A tryptophan, set in a helix among mostly polar and acidic neighbors, is the most distinctive residue of this binding site. It belongs to the target, a DOMON-like domain-containing protein from Synechococcales.

The target's sequence: MSRQHRSLHPFEASADAEAFSLEAWISRFPGRLQIRYRLAGPMDQLVLPPPAGQPRRRDQLWQSTCFEAFVAHAGQPAYWEVNLSPSGDWNVYRLAGYRAGLEAETGCRSVVSEVKRQPGLLSVDLSLDLAPWFGEAQALDMAVTAVLEHKGETLSYWALAHAGPEADFHDRRGFLLQLQVP

The starting design, a minibinder of 64 residues: MSAEAFREYYMVVPASLAPEFFRLKAEFRARHPGLEGPEFRLAFYLFLREHLGEAVKLRRRRLH

Structure prediction before any mutation:
């Protein structure tokens, strides 16, 4: 299947967000999803959780700098939220519909990542094994997003699109990536 | 507003004011080297409001 490239955009043009640009590359394989995030800008102006010795599943990663993906079977209301901290810690949640029925997706046992930290570039690669939680492969609607925590403890919210009056990554109108069965 | 209640929000400064924002941030940080977390956020917001007025906007955080 084709590799897709997208630029992410902050919800608002703000002083903090202006210093950064964010791009993602998305590839789907049988039973697997790969996402590469490249964040360009002054890394010394971001709050970056330090590398974890052993990355693990953790809640509330979105409270700091966090790279995310939202994955739905095409045309279905249920979806998964994938969180990846620059520390390597991760989580995957299943939701029954818009912000409803949130619970950990225990079928997902790991999210493999590689994080490279340079003064002007943060590179985050993640691989999500879909086979343990999927029966029959289906087309996917997806969003890729990020929360950036800036020093000074301000936030910026980055997505493919912001369809509403507030930053809201769960808004299905932002699931603009369409990924066919590989 | 308490520092804890302020956790529900984040501030936005327009990109057109970026040089002044970063100058004020550096000044505030230098004056308050031990202030961190929610207390820093609230105090810095009030400081920015004092210097930039209504140009500093407050937005509600979305959890998740």
């Amino acid at each position: 299947m084709s590799r897709q490239h997208r630029s992410l955009h902050p919800f608002e043009a703000s002083a903090d967000a202006e210093a950064f640009s964010l791009e993602a590359w998305i590839s789907r394989f049988p039973g697997r999803l790969q996402i590469r995030y490249r964040l360009a800008g002054p890394m010394d102006q971001l709050v970056l959780p330090p590398p974890a010795g052993q990355p693990r599943r953790r809640d509330q990663l979105w409270q700091s700098t966090c790279f995310e993906a939202f994955v739905a079977h095409a045309g279905q209301p249920a979806y998964w939220e994938v969180n990846l901290s620059p520390s390597g810690d991760w989580n995957v949640y299943r939701l029954a519909g818009y912000r409803a029925g949130l619970e950990a997706e225990t079928g997902c046992r790991s999210v493999v990542s590689e994080v490279k930290r340079q003064p002007g570039l943060l590179s985050v690669d993640l691989s999500l094994d879909l086979a343990p939680w999927f029966g029959e492969a289906q087309a996917l609607d997806m969003a890729v997003t990020a929360v950036l925590e800036h020093k000074g403890e301000t936030l910026s919210y980055w997505a493919l699109a912001h369809a509403g009056p507030e930053a809201d990554f769960h808004d299905r109108r932002g699931f603009l990536l369409q990924l066919q069965v590989p | 507003m308490s520092a804890e209640a302020f956790r529900e929000y984040y501030m936005v400064v327009p990109a057109s004011l970026a040089p002044e924002f970063f100058r004020l941030k550096a000044e505030f940080r230098a004056r308050h080297p031990g202030l961190e977390g929610p207390e820093f956020r609230l105090a810095f917001y009030l400081f920015l409001r004092e210097h930039l007025g209504e140009a500093v906007k407050l937005r509600r955080r979305r959890l998740h």

All structures and binding outcomes here come from computation, not measurement. Every mutation is in the binder, and each mutant is built from and compared with the current lead, the best design up to that point.

What do phenylalanine in place of Tyr10 and alanine in place of Val12 do to predicted affinity? They lower it sharply. In the binder's first strand, Tyr10 lies against the target's Leu155 and Tyr157, and Val12 against its Glu12. The mutant has no reliable bound structure. Removing a hydroxyl or trimming the valine could weaken the fit, but the two effects cannot be separated.

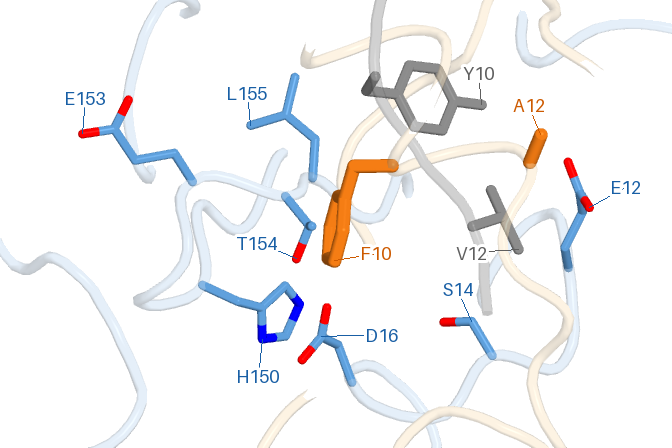
Phenylalanine in place of Tyr10 and alanine in place of Val12, overlaid on the earlier pose near target Glu12 and Leu155, with old side chains gray, new ones orange and target residues blue. Here and below, any dashes link polar atoms that lie close in one sampled model; only those that persist from model to model count as bonds in the text.

Would tryptophan in place of Arg61 and tyrosine in place of His64 be a step backward? Yes, predicted binding worsens greatly. In the binder's tail, Arg61 touches the target's Leu155, while His64 nestles among target Trp62, Tyr93, Leu102 and His170 and hydrogen-bonds to Glu81. No convincing placement emerges for the mutant, perhaps because one or both larger rings lack room.

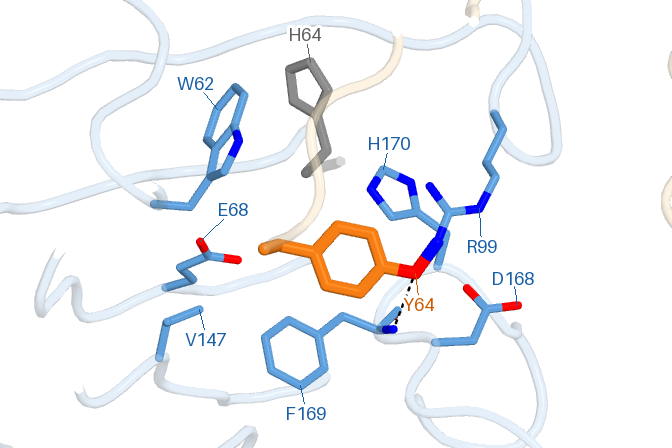
Tyrosine in place of His64, with target Trp62, Glu68 and His170.

Is predicted binding better with tryptophan in place of Phe21, or not? Not better, and in fact far worse. Phe21, in the binder's second helix, rests on the target's Ala15 and Asp16. With tryptophan the bound arrangement becomes uncertain, suggesting that a double ring is too broad here.

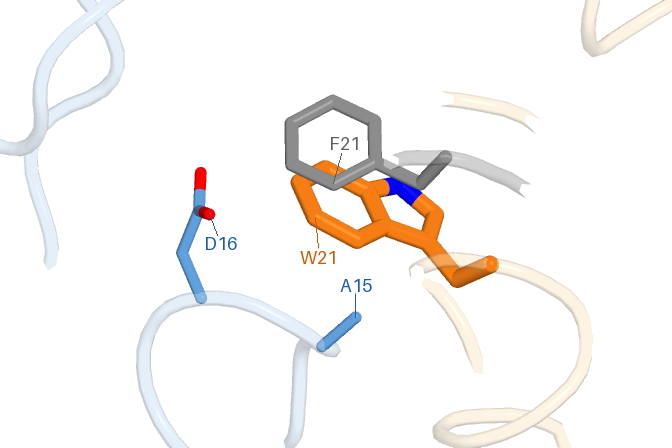
Tryptophan in place of Phe21, beside target Ala15 and Asp16.

What do tyrosine in place of Phe21 and proline in place of Arg62 do to predicted affinity? They raise it greatly, and this mutant becomes the current lead. Tyr21 keeps the old ring's contacts and adds a hydrogen bond to the target's Asp16. Arg62 had a hydrogen bond to target Tyr98 and a salt bridge with Glu166, but sat near the like charge of Arg99. Proline gives up all of these and settles against target Tyr157 and Ala167.

Elsewhere, the binder's His64 switches its hydrogen bond from target Glu81 to Glu68, and Lys25 gains one to target Gln45. Either mutation, or both, may account for the gain.

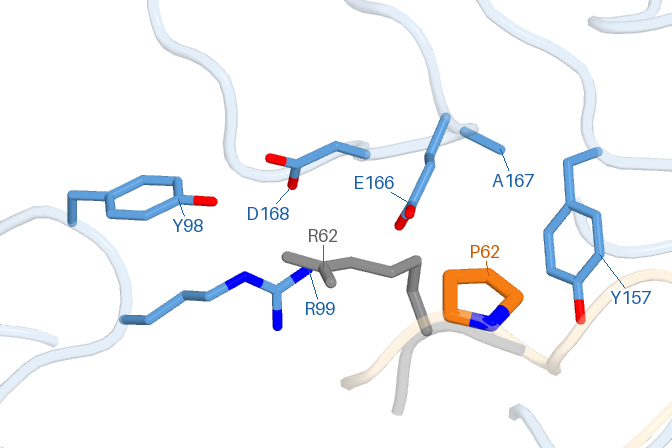
Proline in place of Arg62, with target Arg99, Tyr157, Glu166 and Ala167.

Would valine in place of Ala3 be a step backward? No, in the prediction it is more like standing still. Neither side chain makes lasting contact with the target from this spot in the first helix, so the current lead keeps its alanine.

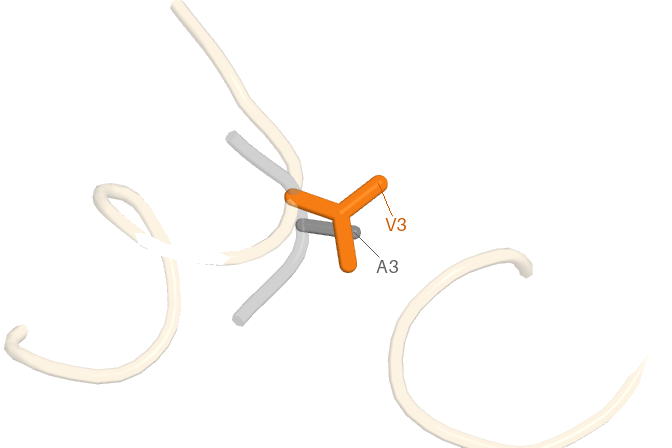
Valine in place of Ala3, with no target residue close enough to draw.

Is predicted binding better with threonine in place of Tyr10 and tyrosine in place of Arg41, or not? No, it is much worse. Tyr10 covers the target's Leu155 and Tyr157, and Arg41, in the third helix, forms a salt bridge with its Glu153. The mutant cannot be placed with confidence. Threonine offers less surface and tyrosine has no positive charge, so either loss could matter.

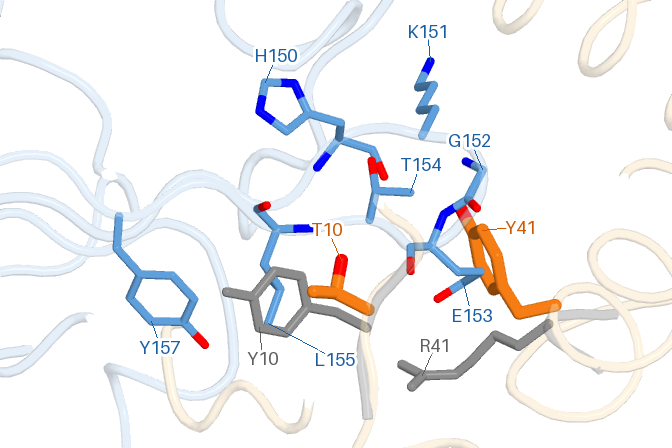
Threonine in place of Tyr10 and tyrosine in place of Arg41, overlaid on the earlier pose near target Glu153, Leu155 and Tyr157.

What do lysine in place of Pro14 and phenylalanine in place of Leu63 do to predicted affinity? They lower it steeply. Pro14, in the loop after the first strand, only grazes target residues 13 to 15, and Leu63 hydrogen-bonds to the target's Arg99 through its backbone. These contacts do little to explain why no dependable complex emerges, though proline may help shape its loop.

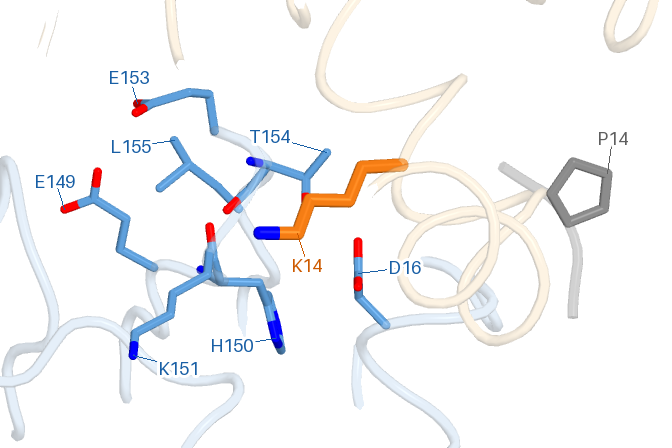
Lysine in place of Pro14, overlaid on the earlier pose near target Asp16, Glu149 and Glu153.

Would leucine in place of Pro14 and asparagine in place of Ala15 be a step backward? Yes, a long one for predicted binding. Next to the lightly touching Pro14, the binder's Ala15 shares a backbone hydrogen bond with the target's Ala13 and leans on its Glu18. The mutant's position is unresolved. Losing proline's stiffness is again a possible cause, but so is the asparagine.

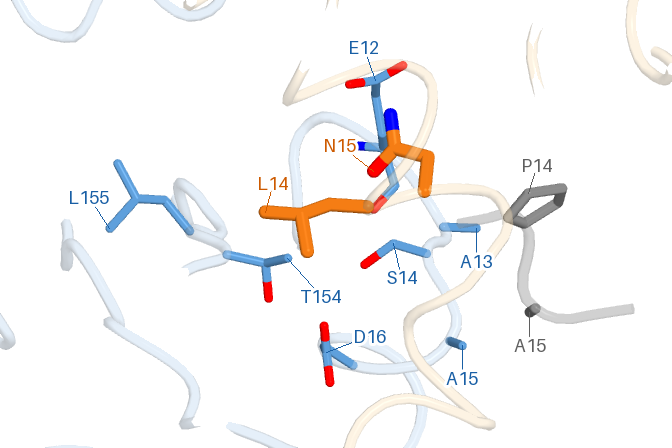
Leucine in place of Pro14 and asparagine in place of Ala15, overlaid on the earlier pose near target Ala13, Ser14 and Ala15.

Is predicted binding better with tyrosine in place of Ala18, or not? It is far worse. Ala18, in the second helix, sits directly against the target's Ala15, and the mutant yields no trustworthy complex. A gap suited to a methyl group probably cannot hold an aromatic ring.

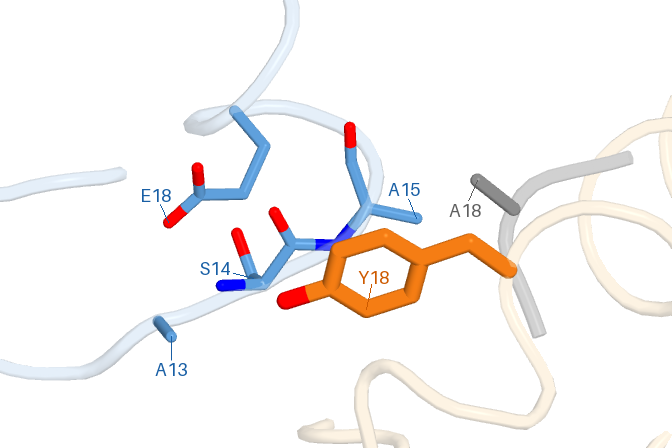
Tyrosine in place of Ala18, with target Ala15 and Glu18.

What does glycine in place of Pro62 do to predicted affinity? It lowers it. Proline fits against the target's Tyr157 and Ala167, whereas glycine just brushes Tyr157, and the binder's His64 loses its hydrogen bond to target Glu68. The proline ring probably provides both contact surface and a steadier tail.

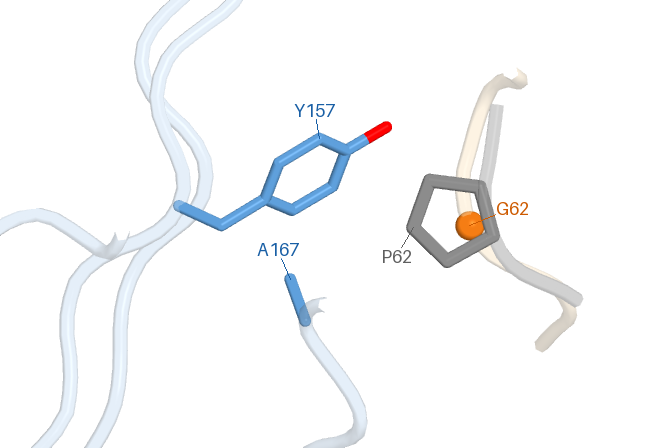
Glycine in place of Pro62, beside target Tyr157 and Ala167.

Would proline in place of Ala15 be a step backward? No, it is a predicted step forward, and the mutant becomes the current lead. The backbone hydrogen bond to the target's Ala13 goes, but the ring now lies against target Ala13 and Ser14 as well as Glu18. Wider contact and a stiffer loop plausibly outweigh the lost bond.

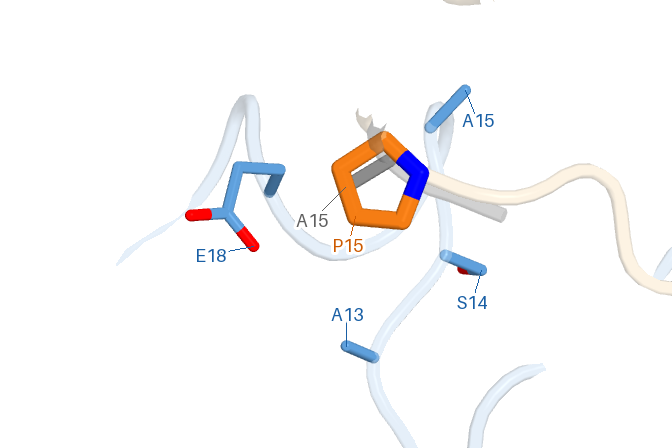
Proline in place of Ala15, with target Ala13, Ser14 and Glu18.

Is predicted binding better with tyrosine in place of Lys25, histidine in place of Pro38 and glutamate in place of Leu63, or not? No, it falls a long way. Lys25, in the second helix, has a salt bridge with the target's Asp16 and a hydrogen bond to the backbone of its Lys151. Pro38, in the third helix, skims target Glu153, and Leu63 has its backbone bond to target Arg99.

In the mutant the binder shifts, none of the new residues holds a stable contact, and its Tyr10, Pro15 and Phe40 each lose a partner. The missing positive charge is a plausible cause, though it is not tested alone.

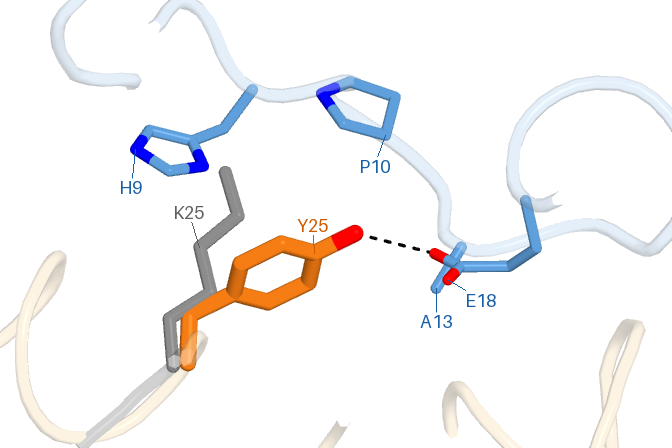
Tyrosine in place of Lys25, with the old binder laid onto the new pose, near target His9, Pro10, Ala13 and Glu18.

What do arginine in place of Lys25, asparagine in place of Arg59 and glutamate in place of Leu63 do to predicted affinity? They raise it, and all three pass into the current lead. Arg25 keeps the salt bridge with the target's Asp16 and, in place of the bond to target Lys151, hydrogen-bonds to Gln45. Arginine's broad charged tip suits such bridging.

In the second strand, Asn59 replaces a salt bridge to the target's Glu12 with a hydrogen bond, while the binder's Lys57 picks up a salt bridge to that glutamate. Glu63 retains the backbone bond to target Arg99, so glutamate there is unlikely to explain the previous mutant's drop by itself. No single mutation can be credited with the gain.

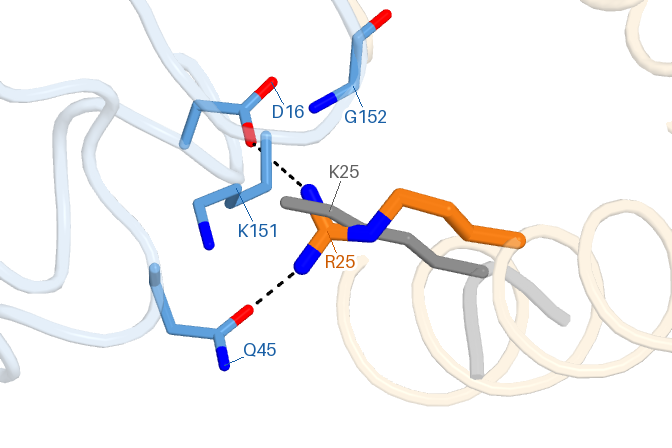
Arginine in place of Lys25, with target Asp16, Gln45 and Lys151.

Would arginine in place of Ala18 and valine in place of Phe40 be a step backward? Yes, predicted binding deteriorates badly. Ala18 meets the target's Ala15, and Phe40, in the third helix, rests on its Glu153. The mutant has no well-defined placement. Crowding at position 18 would agree with the tyrosine result, but losing the ring at position 40 may also hurt.

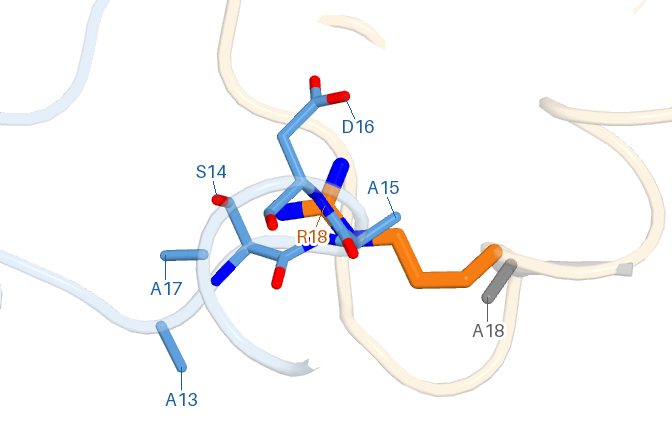
Arginine in place of Ala18, overlaid on the earlier pose near target Ser14, Ala15 and Asp16.

Is predicted binding better with glutamine in place of Ala18, lysine in place of Arg29 and alanine in place of His64, or not? It is worse, by a wide margin. Besides Ala18's close fit, the current lead has a hydrogen bond from Arg29, in the second helix, to the backbone of target Lys151, and His64 lies against target Trp62. The mutant's docking is uncertain. Extra bulk at position 18, a shorter reach at 29 and a missing ring at 64 are all candidates.

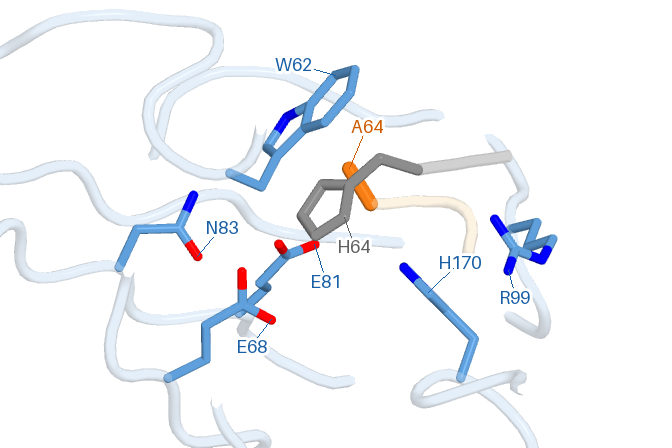
Alanine in place of His64, overlaid on the earlier pose near target Trp62, Glu81 and His170.

What do phenylalanine in place of Tyr21 and lysine in place of Arg25 do to predicted affinity? They lower it drastically. Tyr21 and Arg25 both engage the target's Asp16, and Arg25 also reaches its Gln45. Phenylalanine cannot make tyrosine's hydrogen bond, and lysine has fewer donors than arginine. Yet the starting design has both residues, so the contacts only partly explain why no reliable complex appears.

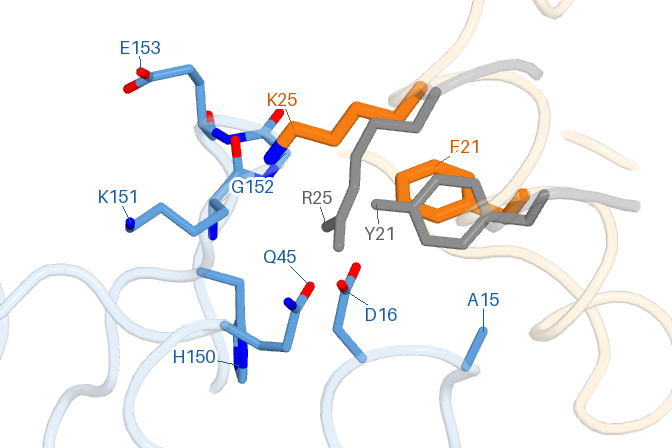
Phenylalanine in place of Tyr21 and lysine in place of Arg25, overlaid on the earlier pose near target Asp16 and Gln45.

Would histidine in place of Val12 be a step backward? Yes, a large predicted one. Histidine keeps valine's contacts with the target's Glu12 and Ser14, and adds hydrogen bonds to Glu12 and the backbone of Ala13. However, the binder's Met11 loses its backbone bond to target Thr154, and Lys57 its salt bridge with target Glu12. The new bonds seem to come at the expense of more useful ones nearby.

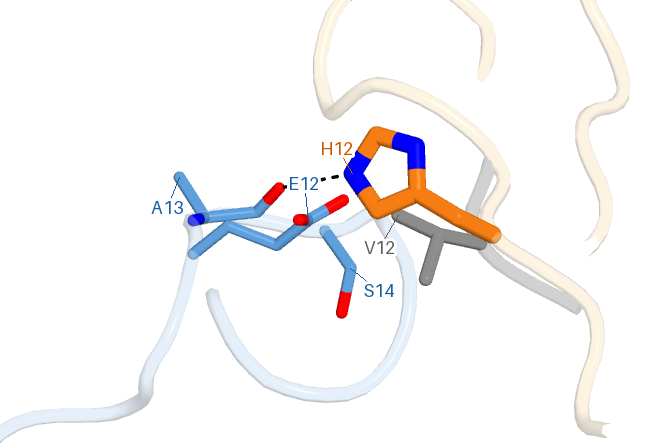
Histidine in place of Val12, with target Glu12, Ala13 and Ser14.

The best design overall carries Pro15, Tyr21, Arg25, Asn59, Pro62 and Glu63. It is predicted to bind far better than the starting design, with a confidently modelled interface.

Its sequence: MSAEAFREYYMVVPPSLAPEYFRLRAEFRARHPGLEGPEFRLAFYLFLREHLGEAVKLNRRPEH

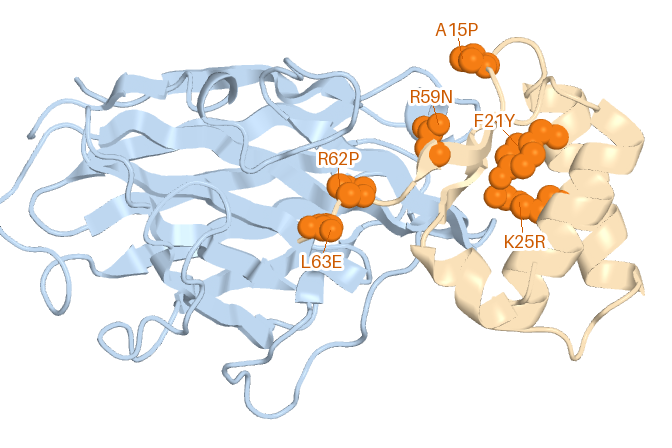
The final complex, with the target pale blue, the binder pale orange and side chains that differ from the start as orange spheres.

The predictions favor a close fit around target residues 12 to 18, with compact side chains at binder positions 12, 15 and 18 (valine, proline and alanine) and Pro14 retained. The target's Asp16 is best met by a hydrogen-bonding ring at binder position 21 and a positive charge at 25, and its Glu12 by the binder's Lys57 and Asn59.

Along target residues 151 to 157, the favored design keeps the rings of Tyr10, Phe40 and Phe44 and the backbone-directed hydrogen bonds of Met11, Arg29 and Arg41, although none of these is tested alone. In its tail, Pro62 fits against target Tyr157 and Ala167, and His64 against target Trp62.

The predictions argue against bulk at binder position 18, tryptophan at 21, glycine at 62 and histidine at 12, where extra hydrogen bonds do not make up for those lost nearby.